Designing a nanobody against a DUF5405 domain-containing protein

The target is a DUF5405 domain-containing protein: MIVIINEDYQVKVDNYANYTLLKAVRDESGAIKIGKDKLIEQKTIGYYSNMRQALTACIHLMLEDKYDVMELTQYLDELERLEAKFRPVLKRFREED

The starting nanobody, numbered sequentially rather than by an antibody scheme: EVQLLESGGGLVQPGGSLRLSCAASGFDFIIAFMSWVRQAPGKGPEWVSGIIFLLDNTYYADSVKGRFTISRDNSKNTLYLQMNSLRAEDTAVYYCARQTNFPMSGLFDYRGQGTLVTVSS

This is the structural model for those sequences.
Amino acid sequence: MIVIINEDYQVKVDNYANYTLLKAVRDESGAIKIGKDKLIEQKTIGYYSNMRQALTACIHLMLEDKYDVMELTQYLDELERLEAKFRPVLKRFREED
Amino acid sequence: EVQLLESGGGLVQPGGSLRLSCAASGFDFIIAFMSWVRQAPGKGPEWVSGIIFLLDNTYYADSVKGRFTISRDNSKNTLYLQMNSLRAEDTAVYYCARQTNFPMSGLFDYRGQGTLVTVSS
């Protein structure tokens, strides 16, 4: 199963409940690189034991990608917004508690 | 099994509007990446619009930006395409599709049978 987060991030879930966070590889122009198989080139960011851990790591990377420098208040507000968006996914994977 | 059924096509005059619907089943709609693809007579498929449901990121081909709006209703498992300011070149069979890759690849693993939109005076 592939959960598409945005244009850069995906979480792959295998039959053994392994959660792999993947990031699209971009070229020097900023375009997503397409491999010879017409699939996007991806880099493994990490392996996680549940969806919550994978999405938590994903949120931090998304904030880091968007902002070089961010005030603590702005960071916490954006973090809360993303967590709220991810809550239905955690419910789907029985990780809402 | 994945099922996609488009509806809402028809005959409309230039400058008119239509709203397409896609009834979806057999997969987790809330984590989907879905799109509209159109095919004019005698031409290859053209990607029109896409949406990543998780964060509601929407994407449009340049040819439809400002005129078309993609949306969804998770409670009804339905994808929509609102088409305004229609032009003759918008005439095509419109398909909803589930994509496997974001968005520049345009690859998809499932599509419906399509709904015909004809823009003609």
């Amino acid at each position: 199963m592939i959960v598409i987060i945005n244009e850069d991030y995906q979480v792959k879930v295998d039959n053994y409940a392994n959660y792999t966070l993947l990031k699209a590889v971009r070229d020097e122009s900023g375009a997503i690189k397409i491999g010879k198989d017409k699939l996007i080139e991806q880099k493994t960011i990490g392996y996680y034991s549940n969806m919550r851990q994978a999405l938590t790591a994903c949120i931090h990377l998304m904030l880091e990608d968007k902002y070089d420098v961010m005030e603590l208040t702005q960071y916490l507000d954006e973090l809360e917004r993303l967590e709220a968006k991810f809550r239905p996914v955690l419910k789907r994977f029985r990780e809402e508690d | 099994e994945v099922q996609l059924l488009e509806s809402g096509g028809g005959l409309v005059q230039p400058g008119g509007s239509l709203r397409l619907s896609c009834a979806a089943s057999g997969f987790d709609f809330i984590i989907a990446f879905m799109s509209w693809v159109r095919q004019a007579p005698g031409k290859g498929p053209e990607w029109v619009s896409g949406i990543i449901f998780l964060l509601d990121n929407t994407y449009y081909a340049d040819s439809v930006k400002g005129r078309f709006t993609i949306s969804r209703d998770n409670s009804k498992n339905t994808l929509y395409l609102q088409m305004n300011s229609l032009r003759a070149e918008d005439t095509a069979v419109y398909y909803c599709a589930r994509q496997t890759n974001f968005p520049m690849s345009g690859l998809f693993d499932y599509r419906g049978q399509g709904t015909l939109v004809t823009v003609s005076s």

All structures and binding effects here are computational predictions, not experimental measurements.

The first trial makes L54D and L107I in the nanobody, and predicted affinity decreases. In the starting design, L54 in the CDR2 loop sits against the target's I5, F86 and V89, while L107 in CDR3 touches target K38. The variant cannot be placed reliably on the target. Burying a charged aspartate among hydrophobic side chains is a likely cost, though L107I may contribute. The starting design remains the current lead.

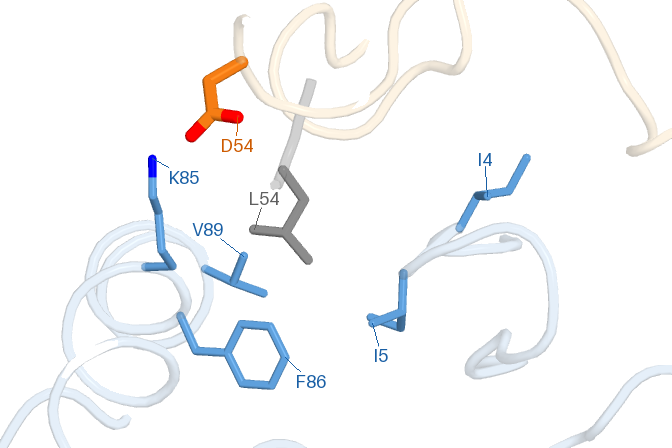
L54D overlaid on the earlier pose near target I5, F86 and V89, with the old side chain gray, the new one orange and target residues blue. Dashes in these pictures mark polar contacts in a single prediction; the discussion ignores those that don't recur across predictions.

Next come D28V and D56E, a pair disfavored by the calculation. In CDR1, valine still touches target R92 but cannot form the salt bridge that D28 makes with it. In CDR2, glutamate preserves the salt bridge to target K85. The missing charge at 28 is the likelier cause, and neither substitution is kept.

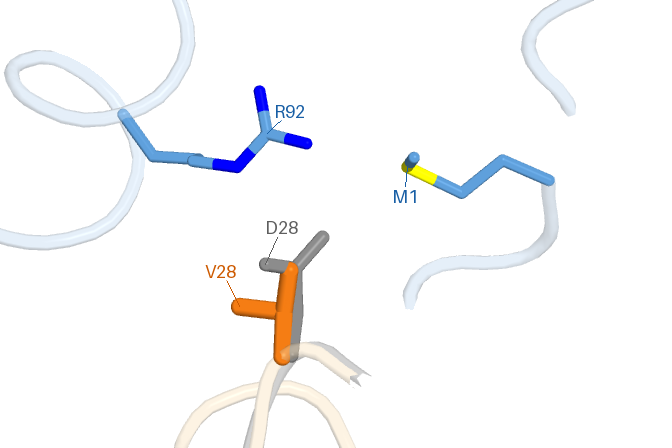
D28V beside target M1 and R92.

Combining L54I and L55M in CDR2 gives a large predicted gain. Isoleucine keeps contact with target F86 and V89 while letting go of I5. Methionine retains target I5 and K85, gives up F86 and reaches M62 and L82. Its longer, flexible side chain may fit these helical residues better than leucine does, although the two effects are not separated here. Both substitutions enter the current lead.

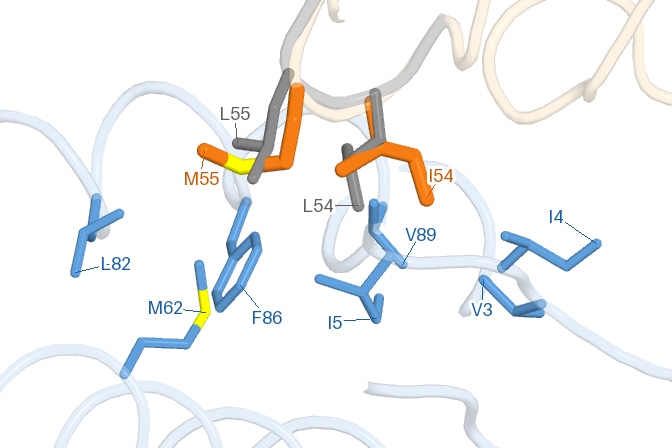
L54I and L55M among target I5, M62, L82, F86 and V89.

With M55Y and P103V, predicted affinity decreases sharply. In the current lead, M55 nestles among target I5, M62, L82 and K85, and P103 in CDR3 rests on target I34. No dependable binding mode emerges for the variant. A rigid tyrosine ring may be too bulky for the methionine's space, and replacing proline could also alter CDR3.

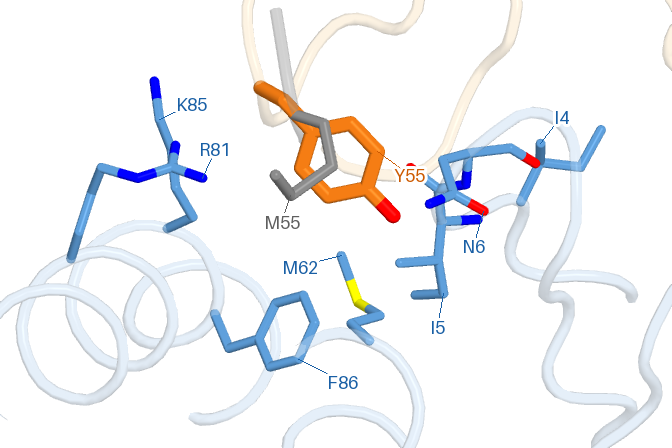
M55Y overlaid on the earlier pose near target I5, M62, K85 and F86.

The trial of D28Y and I52D underperforms badly in silico. It removes the acid that pairs with target R92 and puts a charge where I52, in CDR2, lies against target I4 and N6. The new complex is too uncertain to read, but either a broken salt bridge or a poorly solvated aspartate could account for the loss.

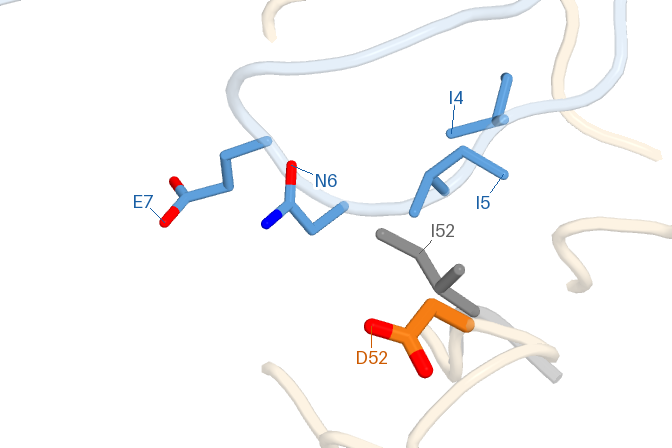
I52D overlaid on the earlier pose beside target I4, I5, N6 and E7.

D28E together with M55P is strongly disfavored by the calculation, and the variant finds no convincing position on the target. Glutamate keeps the charge that suits target R92. Proline looks more disruptive, since it restricts the backbone and lacks methionine's reach toward target M62 and L82, but that is an inference from chemistry alone.

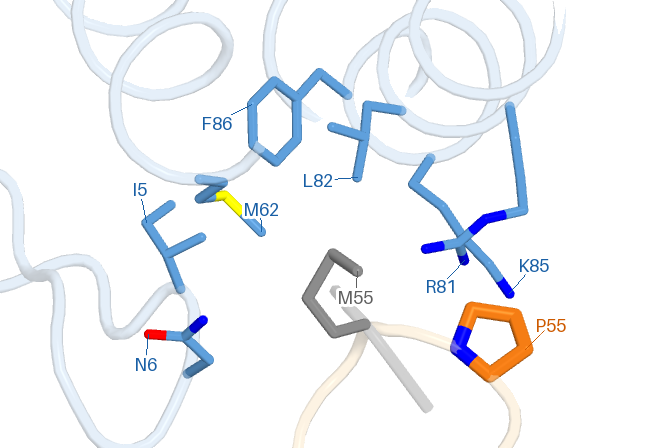
M55P overlaid on the earlier pose near target M62, L82 and K85.

I30L and N101Q leave predicted affinity about the same. The binder's I30 only grazes target P88, and leucine finds no lasting partner. In CDR3, glutamine trades asparagine's hydrogen bond with target Q10 for bonds to the backbone of K38 and I40, and lies against L39 and I40. Elsewhere, binder Y59 gains a hydrogen bond to target E7, while M55 loses target I5. These changes may offset one another, and the current lead stays as it is.

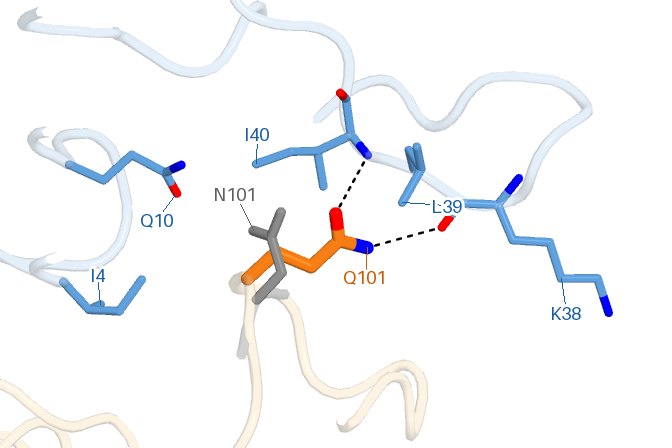
N101Q beside target Q10, K38, L39 and I40.

Pairing I54L with N101Q produces a large predicted loss. Leucine touches target I5 as well as F86 and V89, and glutamine again bonds to the backbone of target I40, so the local contacts do not explain the result. Farther off, binder I31 loses target V89 and Y59 loses target E7, though I30 settles against target P88. Since N101Q is tolerated in the previous trial, suspicion falls on I54L: isoleucine's branching near the backbone may seat the loop better.

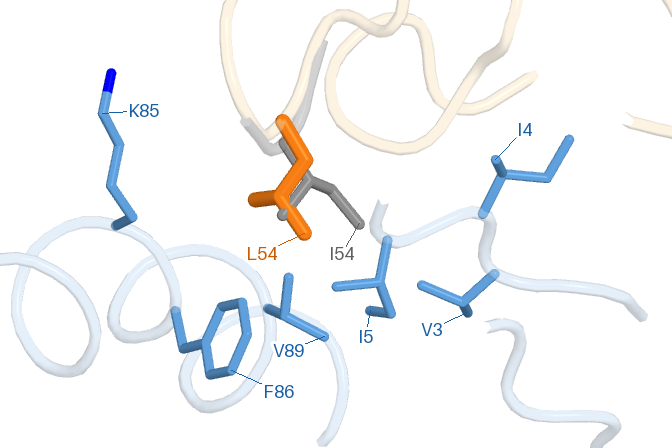
I54L among target I5, F86 and V89.

The next trial introduces I31E and N57L, and predicted affinity decreases steeply. In the current lead, I31 in CDR1 contacts target V89, while N57 in CDR2 only brushes target N6. The variant's placement is unreliable. A carboxylate is plausibly a poor neighbor for valine, although a cost from leucine at 57 cannot be excluded.

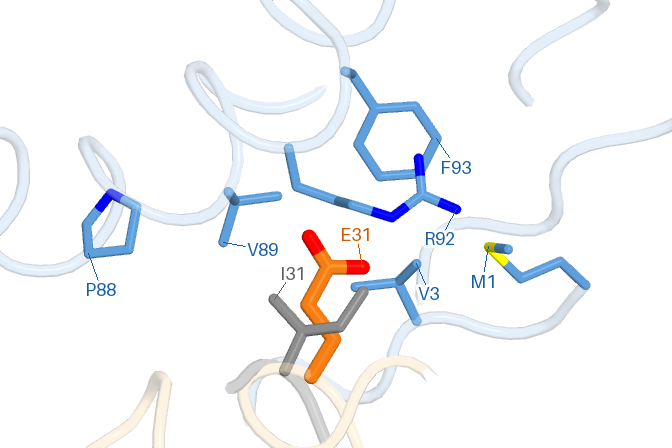
I31E overlaid on the earlier pose near target M1, V3 and V89.

A variant carrying I52W and P103M underperforms the current lead by a wide margin in silico. Binder I52 normally fits against target I4 and N6, and P103 against target I34, but the replacements yield no trustworthy complex. Tryptophan is much larger than isoleucine and may crowd this stretch of the target.

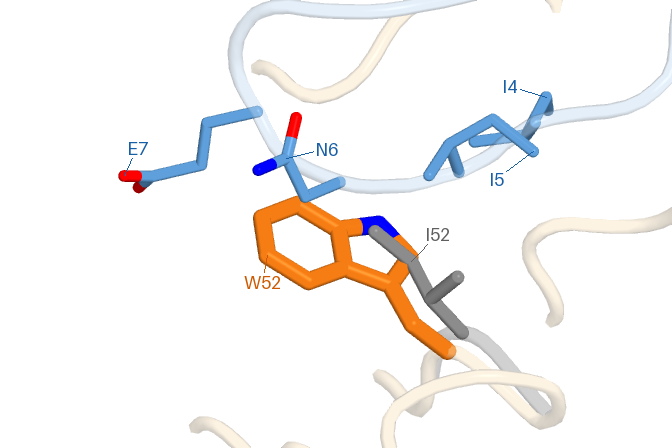
I52W beside target I4, I5, N6 and E7.

When P103M is combined with L107D, the calculation shows essentially no change. Methionine maintains the contact with target I34, aspartate loses the contact L107 makes with target L39, and binder F102 picks up target I32. This part of CDR3 seems forgiving, which points to I52W as the likelier problem in the previous trial. Neither substitution is carried forward.

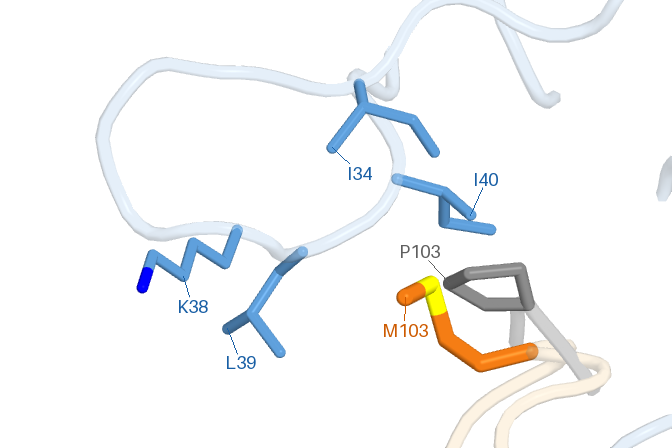
P103M near target I34, K38, L39 and I40.

With N101Q and P103S, predicted affinity increases. Glutamine gives up the hydrogen bond to target Q10, lies along L39 and I40, and bonds to the I40 backbone. Serine loses proline's contact with target I34 and finds no steady replacement. Meanwhile, binder I31 gains contact with target M1 and a backbone-to-backbone hydrogen bond with target I4, and Y59 bonds to target E7. N101Q brings no gain in its earlier pairings, so serine may help by letting the nanobody settle differently, though it is not tested alone. Both substitutions join the current lead.

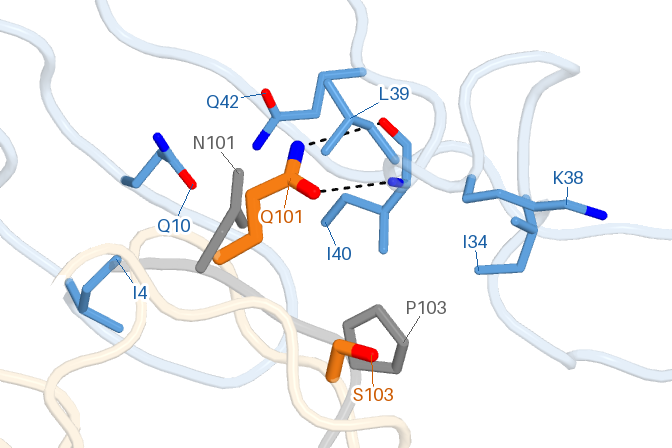
N101Q and P103S near target Q10, I34, L39 and I40.

Y59N and Q101D bring a large predicted loss. Asparagine hardly reaches target E7, which tyrosine both leans on and hydrogen bonds to. Aspartate loses target L39 and I40 and only skims I4. Binder F102 gains target I4, but I31 loses target M1 and its backbone bond to I4, and T100 loses target I2. Both replacements may simply be too short for their partners.

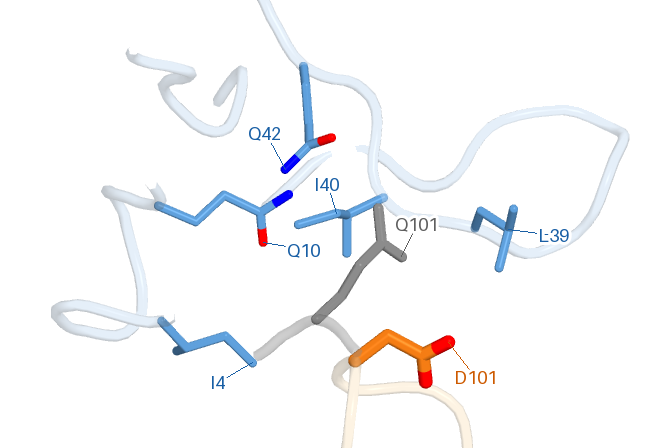
Q101D near target I4, Q10, L39 and I40.

The substitutions A32Y and I52T are heavily disfavored by the calculation. Binder position 32 has only marginal contact with target I4 as either alanine or tyrosine. Threonine at 52 merely brushes target I4, I5 and N6, where isoleucine sits firmly against I4 and N6. Binder I31 also loses target V89, and T100 loses target I2. A smaller, more polar residue at 52 probably weakens the packing, though tyrosine's bulk could also disturb CDR1.

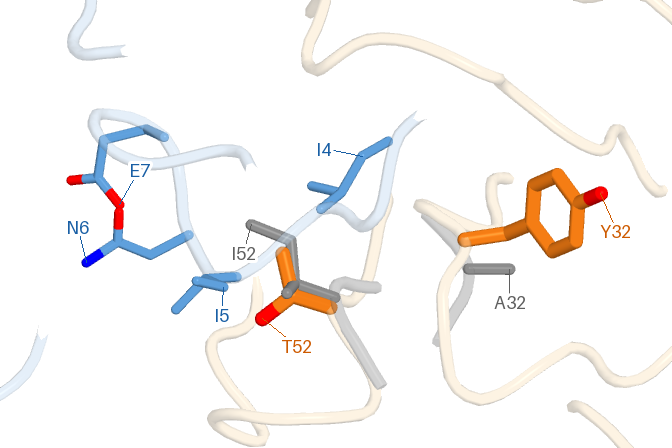
I52T and A32Y beside target I4, I5, N6 and E7.

Introducing D28Y and M55R makes predicted affinity decrease greatly, and no well-defined complex results. Tyrosine cannot replace the salt bridge to target R92. Arginine would bring a positive charge next to target K85 and the hydrophobic M62 and L82, which methionine contacts in the current lead. Either change could be responsible.

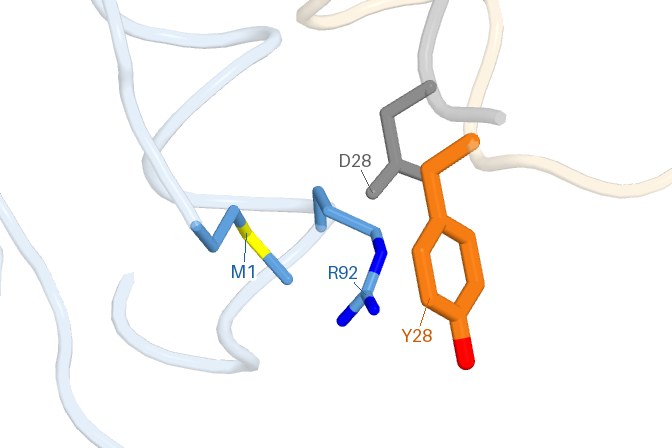
D28Y beside target M1 and R92.

I54F with M55L markedly underperforms in silico. Phenylalanine keeps target I5, F86 and V89 and also reaches the target's own L55. The binder's new leucine touches only target K85, losing M62 and L82. Binder I31 loses its backbone bond to target I4, and T100 loses target I2. The ring may shift the nanobody, or leucine may leave too much space unfilled, and both substitutions are dropped.

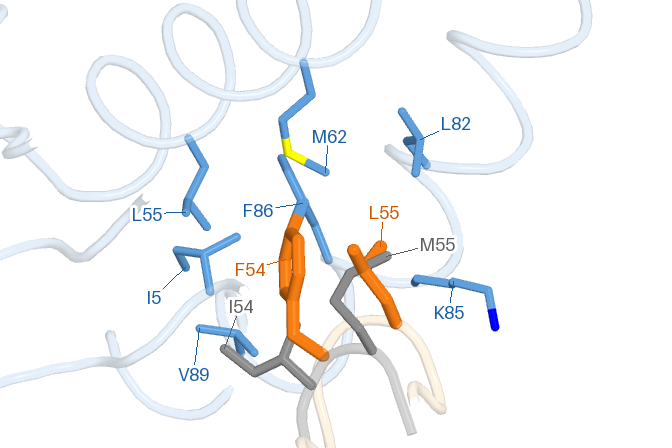
I54F and M55L among target I5, L55, M62, L82, K85, F86 and V89.

The best design overall carries I54I's neighbor substitution L55M together with L54I, N101Q and P103S, and far outperforms the starting nanobody in silico: EVQLLESGGGLVQPGGSLRLSCAASGFDFIIAFMSWVRQAPGKGPEWVSGIIFIMDNTYYADSVKGRFTISRDNSKNTLYLQMNSLRAEDTAVYYCARQTQFSMSGLFDYRGQGTLVTVSS

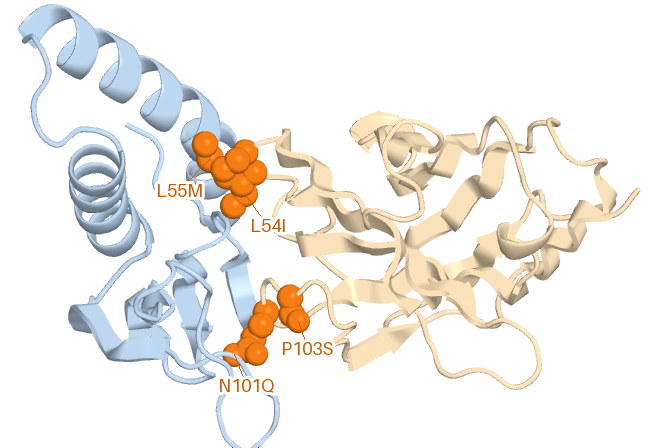
The final complex, with the target pale blue, the binder pale orange and side chains that differ from the start as orange spheres.

Against this target, the predictions favor closely fitted hydrophobic side chains in CDR2: isoleucine at 52 against target I4 and N6, isoleucine at 54 against target I5, F86 and V89, and methionine at 55 reaching target M62 and L82. In CDR1, they favor an acid at 28 for target R92 and a hydrophobic residue at 31, which meets target M1, V3 and V89 while its backbone bonds to I4.

They also favor polar side chains long enough to hydrogen bond, with tyrosine at 59 reaching target E7 and glutamine at 101, accompanied by serine at 103, reaching the backbone of target I40. Binder positions 30, 103 and 107 appear more tolerant. Because substitutions come in pairs, these individual preferences are inferences. The calculations argue against charge at 31, 52, 54 or 55, against aromatic rings at 52, 54 or 55, against proline at 55, and against shortening 59 and 101 or removing the charge at 28.